# Nanobody substitutions at the interface with an AraC/XylS-type helix-turn-helix protein

The target is an HTH AraC/XylS-type domain-containing protein from Steroidobacteraceae, or possibly one domain of it.

Target sequence: MNQQMPFTAQIVPSVSSPPRPELPLWKSRRVKEYIDSNLDRPIRNSELADVARLSRSHFCRAFHNSTGNPPHEYIIRRRIERAQQLMRSTRTPLNQIALECGLVDQAHLARLFRRIVGVTPRAWRTAQVGTT

Starting nanobody, numbered sequentially along the chain: QVQLVESGGGLVRTGGSLRLSCAASGSILSINNVKWYRQAPGLQREWIATIATSGFTFYASSVEGRFTGSRENEETVYLYLNNLEPEDTAVYYCEVGIRGTRDSYWGQGTQVTVSS

Computed backbone of the complex, before any changes:
Amino acid sequence: MNQQMPFTAQIVPSVSSPPRPELPLWKSRRVKEYIDSNLDRPIRNSELADVARLSRSHFCRAFHNSTGNPPHEYIIRRRIERAQQLMRSTRTPLNQIALECGLVDQAHLARLFRRIVGVTPRAWRTAQVGTT
Amino acid sequence: QVQLVESGGGLVRTGGSLRLSCAASGSILSINNVKWYRQAPGLQREWIATIATSGFTFYASSVEGRFTGSRENEETVYLYLNNLEPEDTAVYYCEVGIRGTRDSYWGQGTQVTVSS
Repeated sequence: MNQQMPFTAQIVPSVSSPPRPELPLWKSRRVKEYIDSNLDRPIRNSELADVARLSRSHFCRAFHNSTGNPPHEYIIRRRIERAQQLMRSTRTPLNQIALECGLVDQAHLARLFRRIVGVTPRAWRTAQVGTT
Repeated sequence: QVQLVESGGGLVRTGGSLRLSCAASGSILSINNVKWYRQAPGLQREWIATIATSGFTFYASSVEGRFTGSRENEETVYLYLNNLEPEDTAVYYCEVGIRGTRDSYWGQGTQVTVSS
């Protein structure tokens, strides 16, 4: 909340009420872009903290406060979203999609996909046929 | 050992188009994702696109709708740059990451200059 008043010499006190630290928007964008550009590879929290120029512990708290997820969970959700794009847009087999999204194998994809989406990848992909 | 070669850069006017190429011998492009980055003077390198092995391409928001990636064959990938603006002036690089690792190969880059 910006409480700036352009008048005489009195500075309006900042009514700062953030209950917890957050990432500035420009740091958040840099971190998210780093994540999106590296989904097919291992990503460490130390790398993300370096991108944000913060300590690892500070970064993890601020990232969670800004995005609603810890970095690990955010990355998983982005990988599942990318898998969904590939399932919808291509005929690529699920085992290959898992590897392209930085997951270990098809079983790993299936476990995470069920947790996040609520159904198996195969069932979800079959249901997409009617929506293209 | 493995060499990636970007080409197709040049000087164009605002609103112009270019086609960049990324070439490598063997199968390295066909079995790995290919990524495009750019680096403008004084700025950090920016990811702009990932071309999956299937040919589907993921884009950074800064270029989505204007740039299109595609695979030509086992040894060549393209990036079509449309509606170029001066802010797109940069050296453009292709990169191939070895799947499941942090190892990658980079080209030397190709310069794109967009004049107003």

All structures and binding effects described here come from computed models of the complex, and none has been measured.

## The CDR loops around target E100 and R41

In step 1, the binder bearing A52E is predicted to fall far short of the starting design. A52, in CDR2, only grazes target E100, and with glutamate there the complex has no reliable pose. A longer, negative side chain beside a target carboxylate probably brings both crowding and repulsion. The starting design remains the incumbent.

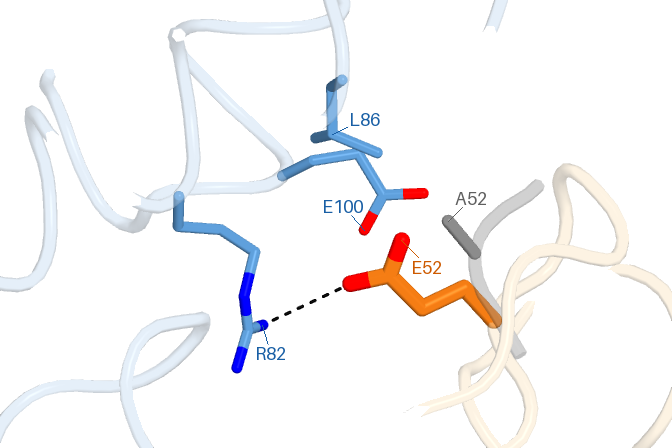
A52E near target R82, L86 and E100, with the old side chain in gray, the new one in orange and target residues in blue. Here and below, any dashes link polar atoms that lie close in one sampled model; the text follows the consensus of the predictions, so the two can differ.

In step 2, S104Q appears to leave the modelled binder much better at binding the target. The CDR3 serine hardly reaches target R41, whereas glutamine packs against it, and binder T53 gains packing on target E100. Glutamine plausibly suits this site because it is long enough to lie against the arginine and adds no positive charge. S104Q is carried forward.

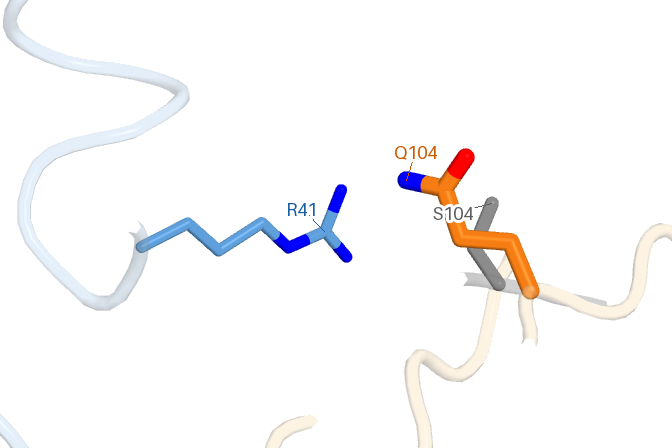
S104Q beside target R41.

In step 3, the N33L+T53D form is predicted to perform better against the target than the incumbent. In CDR1, the hydrogen bond from N33 to target D40 gives way to leucine packing on target D40 and E100. In CDR2, D53 hydrogen-bonds to target Q96 but loses threonine's bonds and packing with E100, placing a like charge near it instead. Binder R99 also loses a salt bridge to E100. The new packing may outweigh these losses, although this step alone cannot separate the substitutions. Both are carried forward.

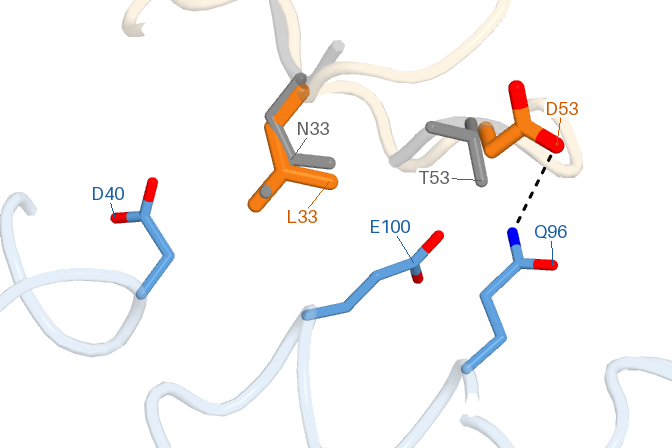
N33L and T53D with target D40, Q96 and E100.

## The aromatic patch and neighbouring loop positions

In step 4, when F58Y+T101I is introduced, the predicted complex is far weaker. F58, in CDR2, packs on target R82, Q85 and L86, while T101, in CDR3, makes only glancing contact with target R41. The variant cannot be placed with confidence, so its contacts offer no explanation. Either the added hydroxyl or the larger, nonpolar isoleucine could be responsible, and neither is kept.

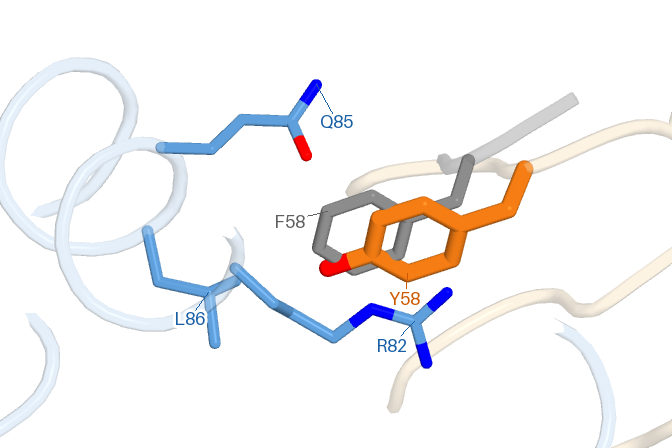
F58Y against target R82, Q85 and L86.

In step 5, the binder bearing S54N+F56L underperforms the incumbent by a wide predicted margin. In the incumbent, S54 rests on target T90, and F56 spreads over target Q85, L86, S89 and T90. No dependable pose emerges for the variant. Leucine lacks the broad face of the ring and asparagine needs more room than serine, so either might unsettle CDR2. The pair is discarded.

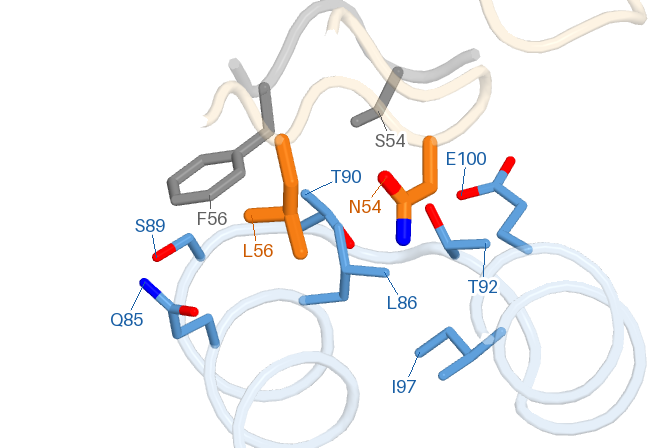
S54N and F56L, laid onto the earlier design's pose, near target Q85, L86, S89 and T90.

In step 6, the reversion L33N appears to leave the modelled binder much worse at binding. Leucine's packing on target D40 and E100 is removed, and the binder no longer adopts a convincing pose. Asparagine did support a pose alongside T53, which suggests that leucine is especially needed when D53 faces the like charge of E100. L33 stays.

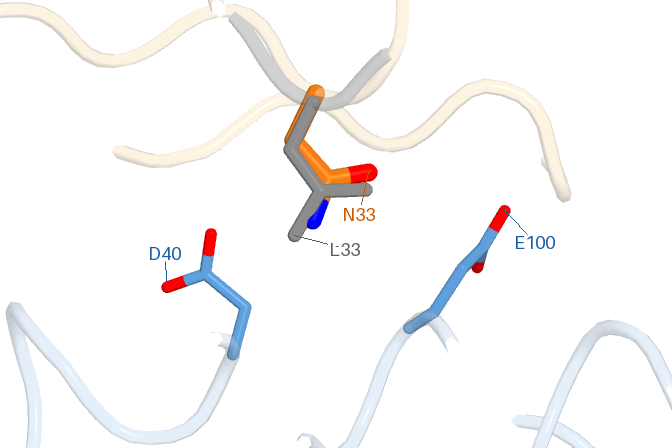
L33N, laid onto the earlier design's pose, beside target D40 and E100.

In step 7, the D53T form is expected to perform better against the target than the incumbent. Threonine hydrogen-bonds to both target Q96 and E100, packs on E100 and removes the pairing of like charges. A small, neutral hydroxyl donor seems a better partner for this carboxylate. The design now differs from that of step 2 only by N33L, so the gain since then belongs to leucine, whose nonpolar surface probably covers the carbon portions of the two acidic residues. D53T is carried forward.

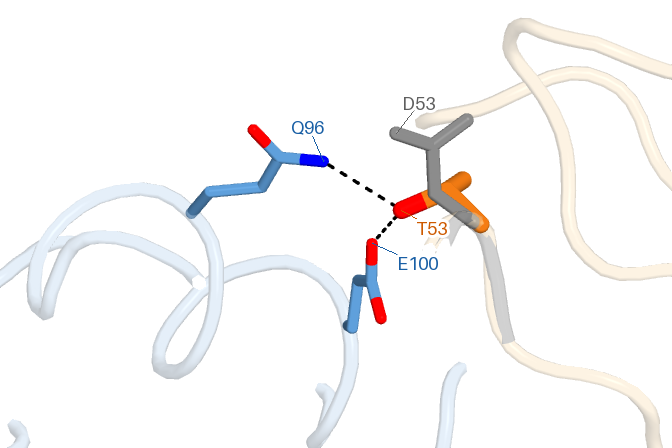
D53T with target Q96 and E100.

## The CDR2 tip and the CDR3 contacts with target R41

In step 8, when S54Y is introduced, the predicted complex is much weaker. Serine packs only on target T90, while tyrosine extends to T92 and P93 as well. However, binder F56 loses its contact with T90, and framework W47 trades packing on target D36 for target E33. The bulky ring appears to gain its contacts by shifting the rest of the binder. S54 is retained.

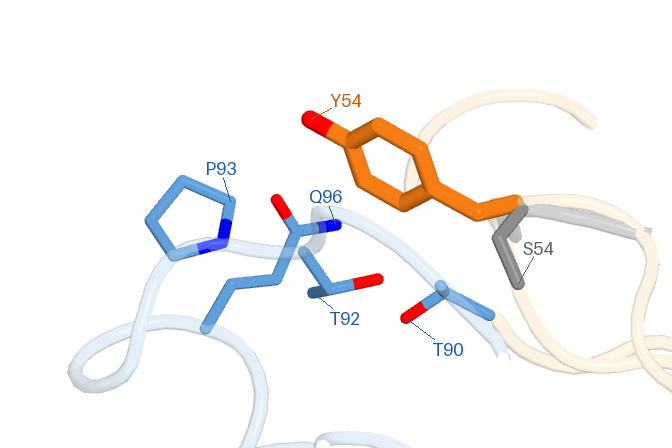
S54Y near target T90, T92 and P93.

In step 9, the binder bearing E95Y is predicted to perform much like the incumbent. The salt bridge from this CDR3 position to target R41 disappears, and tyrosine makes no persistent contact. Binder R102 also loses its salt bridge to target E47. At the same time, two like-charge pairings vanish: binder K35 with target R41, and binder R102 with target R44. These effects may cancel, or the bridges may contribute little. The incumbent keeps E95.

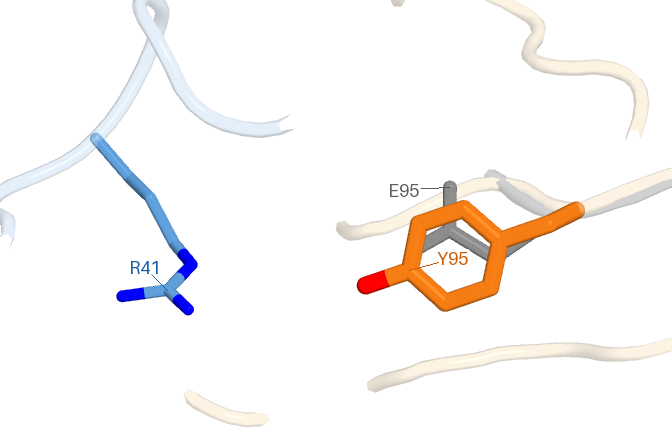
E95Y near target R41.

In step 10, T53Y+E95D appears to leave the modelled binder far worse at binding. Y53 retains only a backbone hydrogen bond to target E100, giving up threonine's side-chain bonds to Q96 and E100 and its packing. The shorter D95 no longer bridges to target R41, and binder F56 loses contact with target Q85. Since losing the R41 bridge was tolerated in step 9, the bulk at position 53 is the likelier cause, though it is not isolated. Neither substitution is kept.

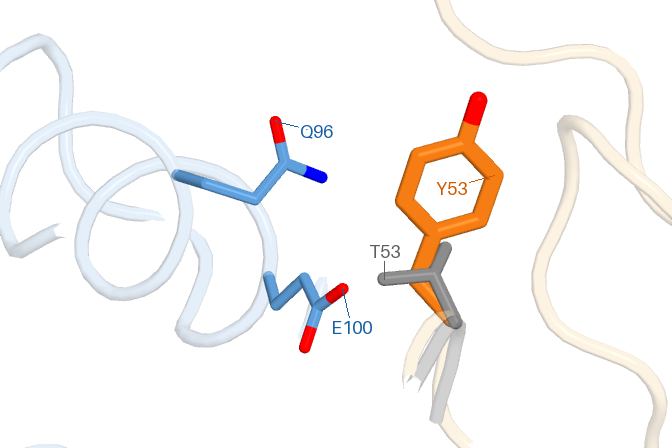
T53Y beside target Q96 and E100.

In step 11, the S54N+G97E form is predicted to perform far worse against the target than the incumbent. S54 ordinarily packs on target T90, and G97, in CDR3, just brushes target R41. Although glutamate could in principle pair with that arginine, no trustworthy pose results. S54N has now appeared in two such variants, but replacing glycine could also strain CDR3, so the cause remains open. The incumbent is unchanged.

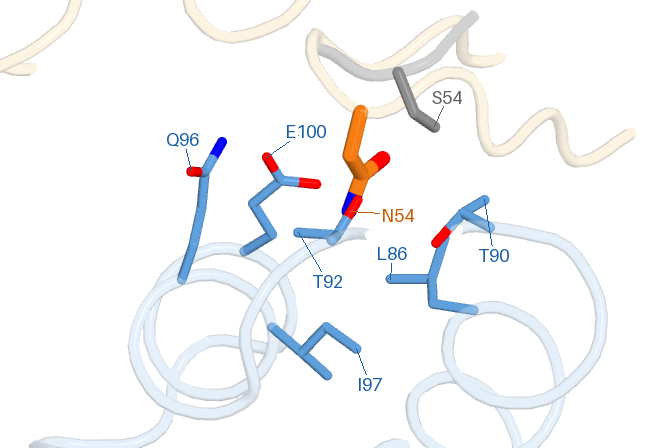
S54N, laid onto the earlier design's pose, near target T90, T92 and Q96.

In step 12, when S54Q is introduced, the predicted complex is weaker. Glutamine keeps serine's packing on target T90, adds packing on T92, and hydrogen-bonds to T92 and the backbone of target R91. Yet binder F56 again loses T90, and binder R102 loses its bridge to target E47. As with tyrosine, a larger residue at 54 seems to displace its aromatic neighbour, and the new bonds do not compensate. Serine stays.

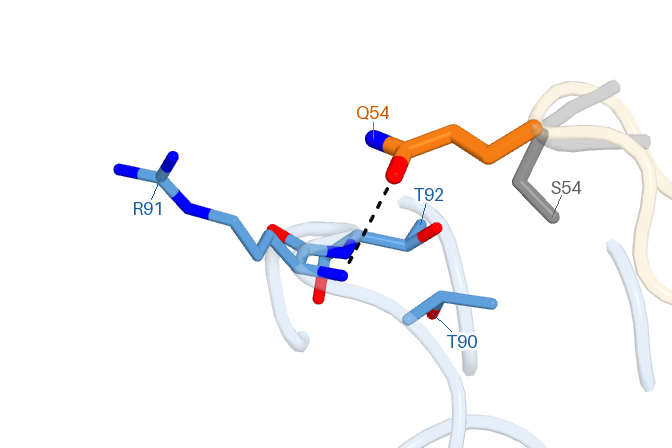
S54Q with target T90, R91 and T92.

## Aromatic contacts and the flanking CDR1 and CDR3 positions

In step 13, the binder bearing F56Y matches the incumbent in predicted binding. Tyrosine packs on the same target residues as phenylalanine, namely Q85, L86, S89 and T90, and binder W47 picks up a contact with target E33. The ring presumably does the work, with the hydroxyl accommodated at no evident benefit. The incumbent keeps F56.

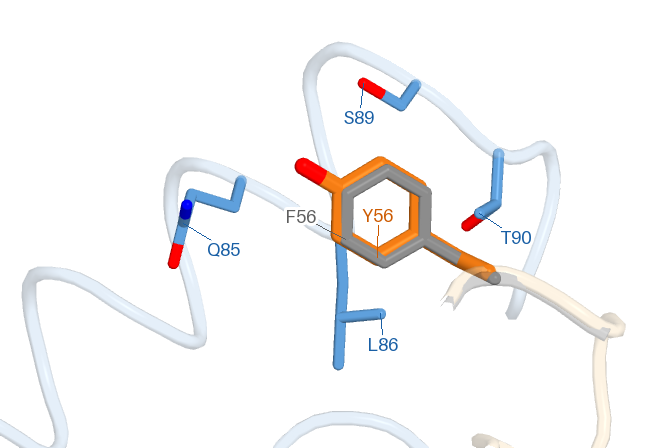
F56Y against target Q85, L86, S89 and T90.

In step 14, L33Y+T53K appears to leave the modelled binder much worse at binding. Y33 preserves leucine's packing on target D40 and E100 and adds a hydrogen bond to the E100 backbone. K53, despite its complementary charge, scarcely contacts Q96 or E100 and loses threonine's hydrogen bonds. This suggests that fit matters more than opposite charge at position 53, although crowding by Y33 cannot be excluded. Both substitutions are dropped.

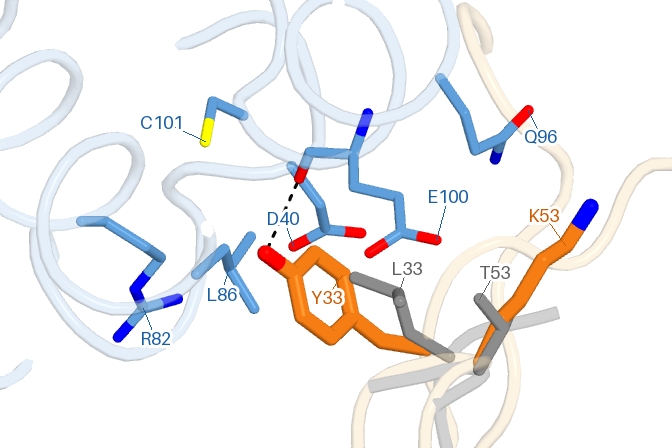
L33Y and T53K near target D40, Q96 and E100.

In step 15, the F58Y+G97Q form is expected to perform far worse against the target than the incumbent. Y58 still packs on target R82 and L86 but loses Q85. Unlike glycine, Q97 packs on and hydrogen-bonds to target R41, and binder K35 also packs there. Elsewhere, binder W47 loses target D36, binder R102 loses its bridge to target E47, and binder E46 moves away from the like charge of target E33. The binder seems to have shifted, but the loss cannot be assigned to one substitution. F58 and G97 remain.

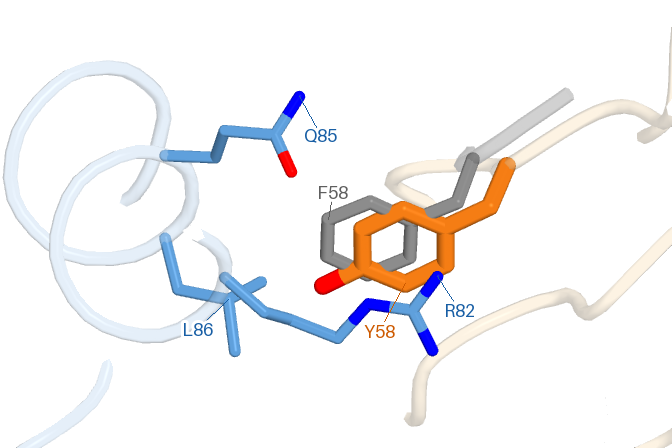
F58Y beside target R82, Q85 and L86.

In step 16, when R102D is introduced, the predicted complex is about as tight as before. The CDR3 arginine bridges to target E47 while lying near the positive target R44, whereas aspartate makes no lasting contact. Attraction and repulsion are removed together, which may explain why reversing the charge matters so little. The incumbent keeps R102.

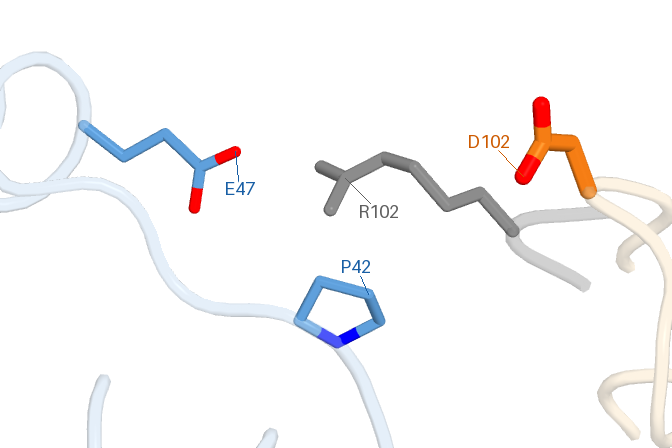
R102D near target P42 and E47.

## The resulting design and the target's preferences

The best design overall is the incumbent from step 7, which differs from the starting nanobody by N33L+S104Q. It is predicted to bind far better than the start, with a confidently modelled interface.

Final sequence: QVQLVESGGGLVRTGGSLRLSCAASGSILSINLVKWYRQAPGLQREWIATIATSGFTFYASSVEGRFTGSRENEETVYLYLNNLEPEDTAVYYCEVGIRGTRDQYWGQGTQVTVSS

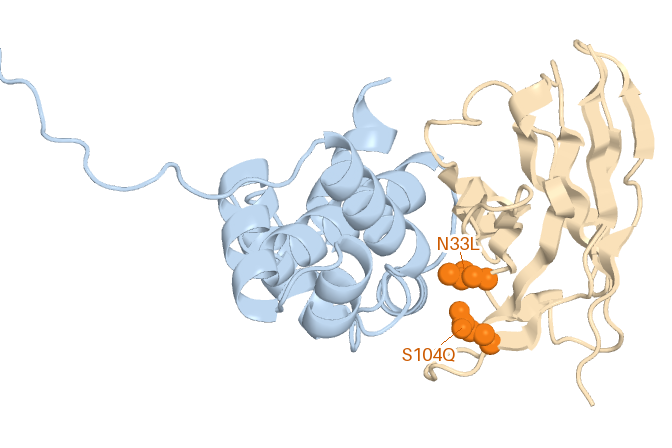
The whole final complex, with the target in pale blue, the binder in pale orange and the side chains that differ from the start as orange spheres.

The predictions favor leucine at binder position 33, packing on target D40 and E100, and glutamine at 104, lying against target R41. At binder position 53 they favor threonine, a compact, neutral partner for target Q96 and E100. The target surface from R82 to T90 suits aromatic rings, with phenylalanine or tyrosine at binder position 56 and phenylalanine at 58, beside a small serine at 54. Binder K35, Q44 and W47 contact target D40, R30 and the D36–S37 pair, respectively, but their importance is untested. The salt bridges from binder E95 and R102 each appear dispensable.

The predictions disfavor acidic residues at binder positions 52 and 53, next to target E100, and larger residues at 54, even when these add contacts. Tyrosine or lysine at 53, tyrosine at 58 and replacements of G97 also warrant caution, although each was examined only alongside another substitution. Overall, the models favor added packing that leaves the existing CDR2 contacts in place.